The target, an OsmC-like protein from Bacillales: MAHLKTVWNGSTKGNGTITGDKMDTPIAIPTVSGGSGDGANPTDLLAASAASCYAMTLIALTAARNLPVIGLVMTTEAVNSKDKGLKIIHYPEVSLPESATEEEIKFVERAFNTADMGCHIGNLLKRADAEIKIEGKISLE

The starting design, a 74-residue minibinder: SEEDSLDEMIDFVEAFEDLIEKYGDRNSELSRKAKRLIAEFVELAEDGDGNREEIAETFQKVKDIFVEFMRDFI

Folding the sequences together gives this model.
Amino acid sequence: MAHLKTVWNGSTKGNGTITGDKMDTPIAIPTVSGGSGDGANPTDLLAASAASCYAMTLIALTAARNLPVIGLVMTTEAVNSKDKGLKIIHYPEVSLPESATEEEIKFVERAFNTADMGCHIGNLLKRADAEIKIEGKISLE
Amino acid sequence: SEEDSLDEMIDFVEAFEDLIEKYGDRNSELSRKAKRLIAEFVELAEDGDGNREEIAETFQKVKDIFVEFMRDFI
Repeated sequence: MAHLKTVWNGSTKGNGTITGDKMDTPIAIPTVSGGSGDGANPTDLLAASAASCYAMTLIALTAARNLPVIGLVMTTEAVNSKDKGLKIIHYPEVSLPESATEEEIKFVERAFNTADMGCHIGNLLKRADAEIKIEGKISLE
Repeated sequence: SEEDSLDEMIDFVEAFEDLIEKYGDRNSELSRKAKRLIAEFVELAEDGDGNREEIAETFQKVKDIFVEFMRDFI
């Protein structure tokens, strides 16, 4: 169960926090909307939720196949616009050893899409007409 | 949809089987249901005989229970 406390200080140029047992996040209204900009806005938090769910799903897939994943680095872009609604792009980069087999590489390439299918936060957003794209990359180290 | 090749469907099912094998004990009932749907899909795919609509429908059920499995896990 998630249990969060939201505290806000001041008016629209003020700042706040969202705190819980596992979370402590500053929040603010963005400067383009007249706020301080000194914290996450709602789109940032929504994108972070989608990103964490996607990353965990991708890692679970690779772990289940016992792949020799060295690491995962991912950036996520999110834009919420009047004309196009919410759009999220995940840029996962999976690092494998140079000794990785062609079959292991192929599995990761397919896993980028499988993780998108299995990301339950991403699926929730898609039901709300969000667009989610995956731009996956594999690095050999 | 109809654009998924049979090879892509089989690869998906194999990845889902890996997850069930490693993590399925977290929810035995859901894992048994998933295994039944996967078995139905595999049987249809092995027949391979022009029953494209039934293969696609059963694969959609496998995808739906995969989402349920991941929601229960993550």

The site is mostly helical. The binder's first helix lies against target Ala60, Leu61, Ala64, Phe107 and Thr114, forming salt bridges with Arg65 and Arg110. Its third helix meets target Thr57, Met117, Gly118 and His120.

All structures here, and all verdicts on binding, come from computation rather than experiment. Every substitution is in the binder, and each mutant is compared with the incumbent, the best design so far.

## Mutant 1

Q: What do Ala15 to Met and Phe66 to Tyr do?

A: They are predicted to be advantageous, and this mutant becomes the incumbent. Ala15 touched only target Phe107; the long, flexible methionine also reaches Leu61, Arg110, Ala111 and Thr114. Tyr66 trades packing on target Thr114 and Met117 for a hydrogen bond to the Gly118 backbone. Either substitution could be responsible.

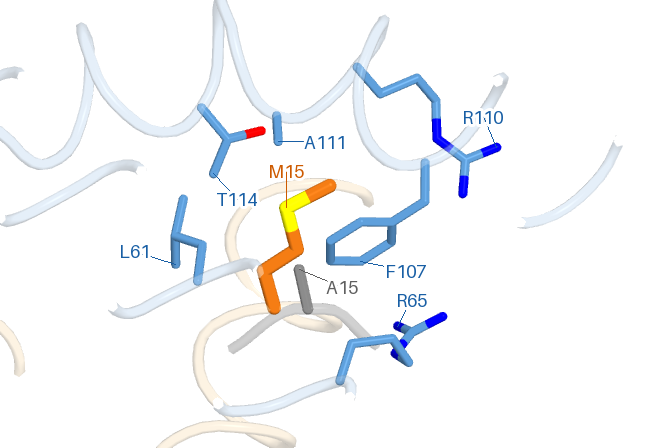
Ala15 to Met, with the old side chain gray, the new one orange, and target residues including Leu61, Phe107 and Thr114 blue. Dashes in these pictures mark polar contacts in a single prediction; the description keeps to bonds found in a majority of the models.

## Mutant 2

Q: How about Asp11 to Pro, Glu14 to Ser and Tyr66 to Ala?

A: The prediction is that they are tolerated, and the incumbent stays. Pro11 loses the salt bridge to target Arg110, and Ala66 loses contact with Gly118. New contacts may compensate: Ser14 hydrogen-bonds to target Arg65, and binder Val67 meets Gly118.

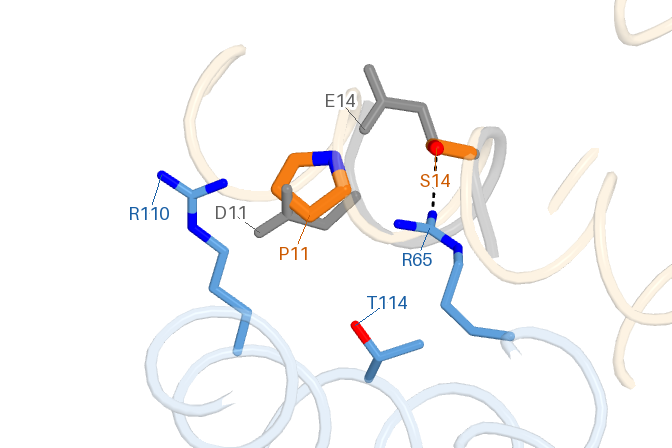
Asp11 to Pro and Glu14 to Ser, with target Arg65, Arg110 and Thr114.

## Mutant 3

Q: What follows from Lys22 to Ile with Met70 to Tyr?

A: Severe damage is predicted. Isoleucine cannot make the lysine's hydrogen bonds to target Asn66 and the Ala63 backbone. Tyr70 gains target Cys53, Thr57 and His120, but the first helix loses packing on Arg110 and Thr114, perhaps because the bulky ring shifts the binder.

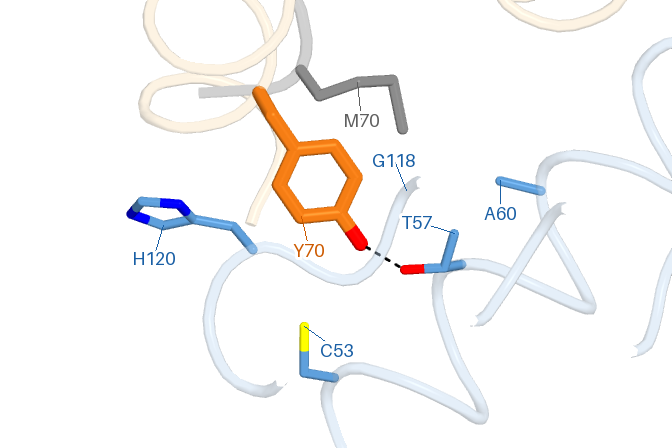
Met70 to Tyr, with target Cys53, Thr57 and His120.

## Mutant 4

Q: And Glu14 to Asp with Leu19 to Asn?

A: This pair is predicted to be very damaging. Asp14 gains a salt bridge with target Arg65, but Asn19 only grazes Ala60, Leu61 and Ala64, where leucine nestled. A polar amide probably suits this nonpolar patch poorly.

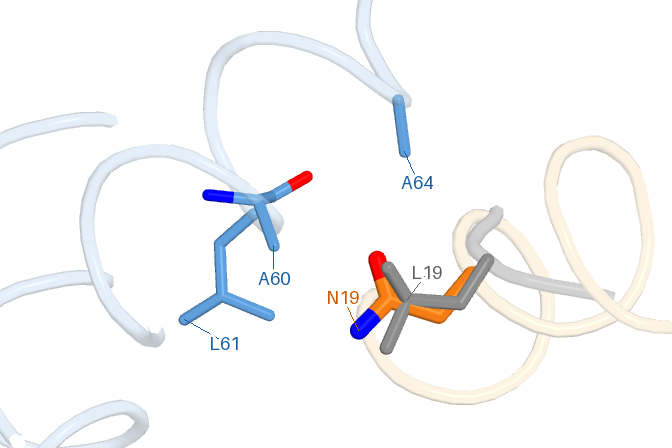
Leu19 to Asn, with target Ala60, Leu61 and Ala64.

## Mutant 5

Q: Suppose we combine Glu8 to Val, Met15 to Ile and Met70 to Val?

A: Predicted binding is badly damaged. Val8 gives up a hydrogen bond to target Asn113 and packing on Met117. The shorter, branched Ile15 misses target Arg110 and Ala111. Val70 picks up Thr57 and Gly118, apparently too little to compensate.

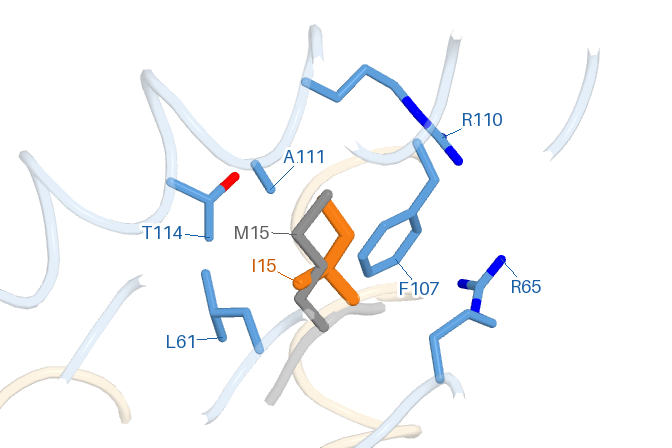
Met15 to Ile, with target Leu61, Phe107, Arg110 and Ala111.

## Mutant 6

Q: What happens with Asp4 to Glu and Leu19 to Met?

A: Both together are predicted to be tolerated, leaving the incumbent in place. Met19, still hydrophobic, keeps target Ala60 and Leu61, though not Ala64. Position 4 lets go of target Met117, while binder Glu8 and Asp11 gain salt bridges to Arg110 and Lys106, respectively.

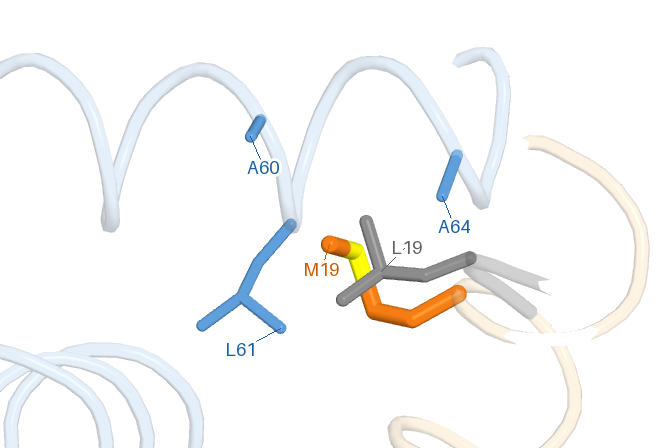
Leu19 to Met, with target Ala60, Leu61 and Ala64.

## Mutant 7

Q: How do Glu14 to Arg and Lys22 to Arg fare?

A: They are predicted to be damaging. Arg22 reproduces the lysine's contacts with target Ala63, Ala64 and Asn66, so the contacts offer little explanation. Arg14 may be unwelcome because it puts positive charge near target Arg65.

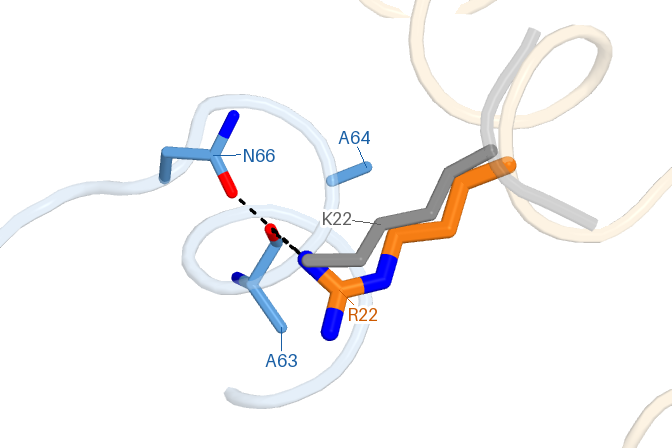
Lys22 to Arg, with target Ala63, Ala64 and Asn66.

## Mutant 8

Q: What of Lys63 to His and Ile74 to Gln?

A: An advantage is predicted, making this the new incumbent. Lys63 had no lasting contact in the previous incumbent, whereas His63 hydrogen-bonds to the backbone of target Met117. Gln74 exchanges isoleucine's packing on target Met56 and Thr57 for contact with Cys53 and a hydrogen bond to the Gly118 backbone. Both plausibly satisfy exposed backbone groups, though their contributions cannot be separated.

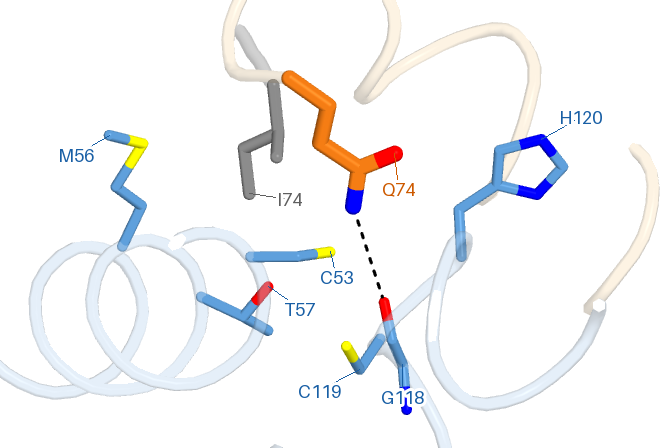
Ile74 to Gln, with target Cys53, Met56, Thr57 and Gly118.

## Mutant 9

Q: What comes of Phe12 to Ala with Asp47 to Ser?

A: The pair is tolerated in the prediction; the incumbent holds. Ala12 largely abandons target Thr114 and Met117, but binder His63 now packs on Met117, and Tyr66 moves its hydrogen bond to the Thr114 backbone. These neighbors seem to cover for the ring. Position 47 is outside the interface.

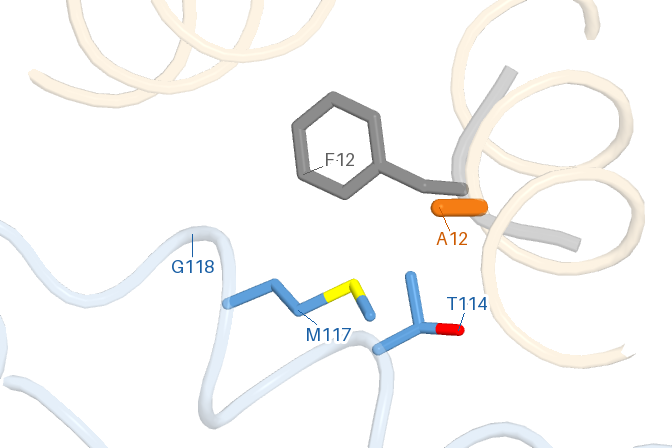
Phe12 to Ala, with target Thr114, Met117 and Gly118.

## Mutant 10

Q: And Ser5 to Thr, Phe12 to Ala and Leu19 to Val?

A: These too are predicted to be tolerated, without displacing the incumbent. Ala12 behaves as before, and Thr5 makes no steady contact. Val19 retains only target Ala64, suggesting that nonpolar character matters more here than size.

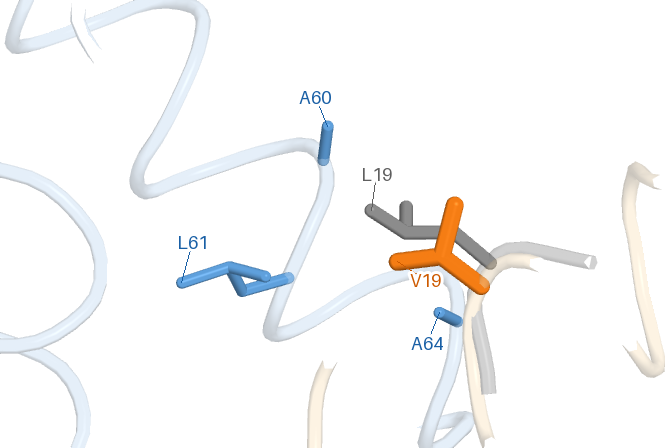
Leu19 to Val, with target Ala60, Leu61 and Ala64.

## Mutant 11

Q: What do Thr58 to Val and Arg71 to Ala bring?

A: Predicted binding is essentially unchanged, and neither is kept. Neither position holds a contact with the target, before or after.

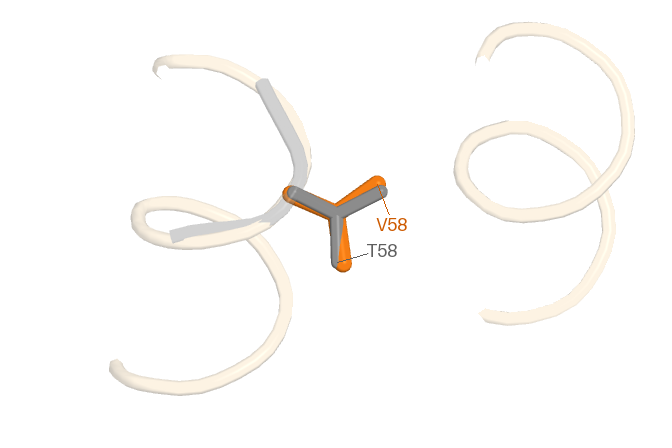
Thr58 to Val, with no target residue close enough to draw.

## Mutant 12

Q: What if Met15 to Val accompanies Lys22 to Ile?

A: The combination is predicted to be severely damaging. No reliable bound arrangement emerges, so new contacts cannot be read. Presumably valine lacks methionine's reach between target Leu61 and Thr114, while isoleucine again forfeits the hydrogen bonds to Ala63 and Asn66.

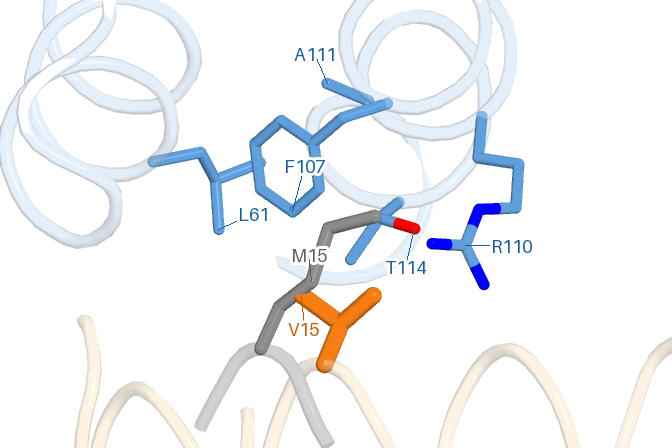
Met15 to Val, with target Leu61, Phe107 and Thr114.

## Mutant 13

Q: How about Ser28 to Pro, Leu30 to Ile and Glu53 to Ala?

A: The trio is predicted to be tolerated, and the incumbent remains. These positions, in a loop and the second and third helices, do not engage the target in either design.

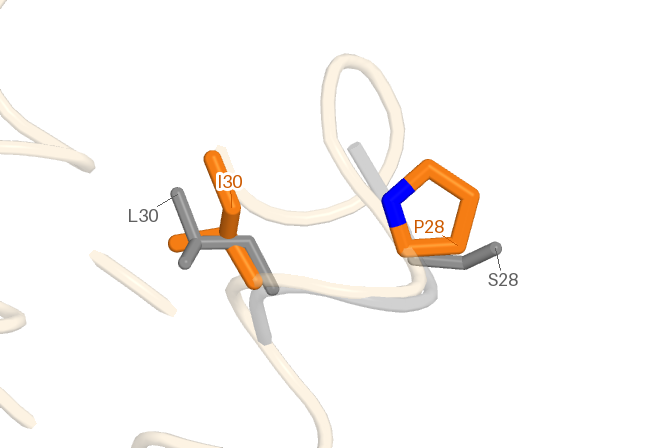
Ser28 to Pro and Leu30 to Ile, with no target residue close enough to draw.

## Mutant 14

Q: What results from Phe12 to Ala, Tyr23 to Phe and Tyr66 to Gly?

A: Heavy damage is predicted. Phe23 settles against target Ala63 and Ala64, which tyrosine only brushed, but Gly66 loses the hold on Gly118. Alanine was tolerated at 66, so that loss seems insufficient explanation. Glycine may weaken the helix, or leave a hollow when Phe12 also shrinks.

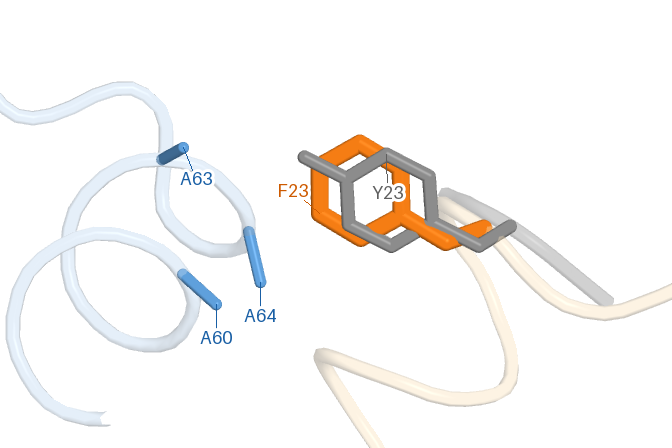
Tyr23 to Phe, with target Ala60, Ala63 and Ala64.

## Mutant 15

Q: And Asp11 to Gly with Phe59 to Lys?

A: This mutant is also predicted to be severely damaging. Gly11 loses the salt bridge to target Arg110, but so did the tolerated proline. Likelier causes are glycine's flexibility, or a charged lysine replacing the ring that lay against target Met117.

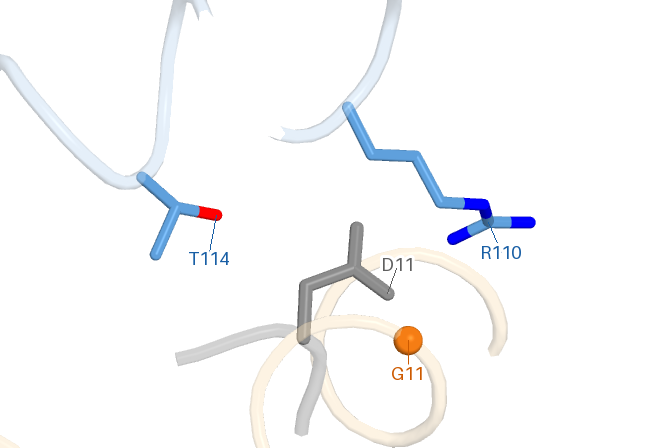
Asp11 to Gly, with target Arg110 and Thr114.

## Mutant 16

Q: What happens with Phe12 to Ala, Tyr23 to Phe and Arg71 to Ala?

A: The set is predicted to be advantageous and becomes the incumbent. Phe23 packs on target Ala60 and Ala64, Ala71 reaches His120, and binder His63 and Tyr66 close onto Met117 and Thr114. Both alanines appeared in neutral mutants, hinting at Phe23 or the combination as the cause. The contrast with mutant 14 also casts suspicion on Gly66.

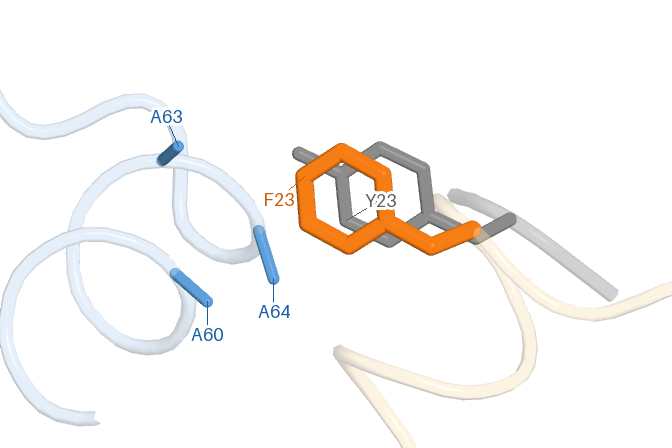
Tyr23 to Phe, with target Ala60, Ala63 and Ala64.

## Mutant 17

Q: What do Asp11 to Asn and Leu19 to Met do?

A: They are predicted to be tolerated, and are not adopted. Asn11 replaces the salt bridge to target Arg110 with a hydrogen bond. Met19 adds target Ala64, while binder Phe23 loses Ala60 and Ala64, apparently an even trade.

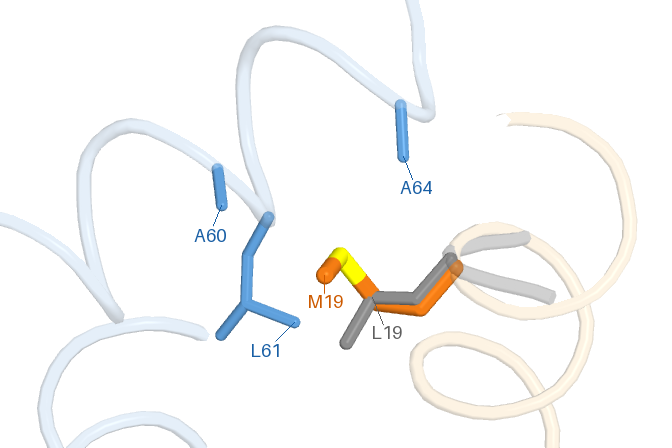
Leu19 to Met, with target Ala60, Leu61 and Ala64.

## What the target wants

The overall best is mutant 16: SEEDSLDEMIDAVEMFEDLIEKFGDRNSELSRKAKRLIAEFVELAEDGDGNREEIAETFQKVHDIYVEFMADFQ

It carries Phe12 to Ala, Ala15 to Met, Tyr23 to Phe, Lys63 to His, Phe66 to Tyr, Arg71 to Ala and Ile74 to Gln. It is predicted to bind far better than the start, with a confidently modelled interface.

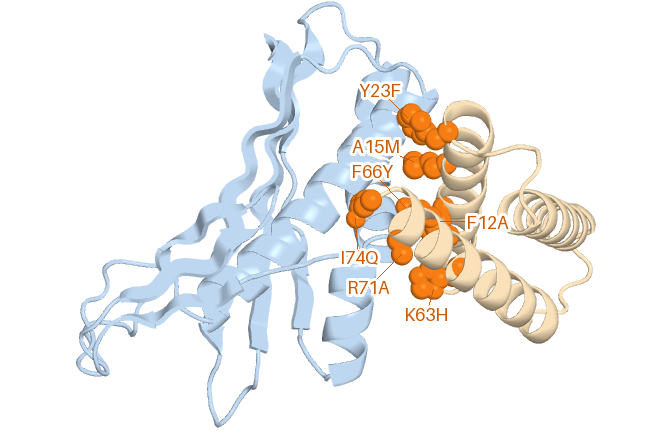
The final complex, target pale blue and binder pale orange, with side chains that differ from the start as orange spheres.

On the binder's first helix, the predictions favor a long hydrophobic methionine at 15, reaching target Leu61, Phe107 and Thr114, and nonpolar residues at 19 and 23 over Ala60, Leu61 and Ala64. They favor Lys22 for hydrogen bonds to target Ala63 and Asn66. Asp11 and Asp18 pair with target Arg110 and Arg65, though the charge at 11 appears dispensable.

At the other end, they favor hydrogen-bonding side chains, His63, Tyr66 and Gln74, against the target backbone at Met117, Thr114 and Cys53. Met70 covers target Thr57, and the small Ala71 sits against His120.

Although these were tested only in combinations, the predictions argue against branched residues at 15, isoleucine at 22, asparagine at 19, positive charge at 14 or 59, tyrosine or valine at 70, and glycine at 11 or 66.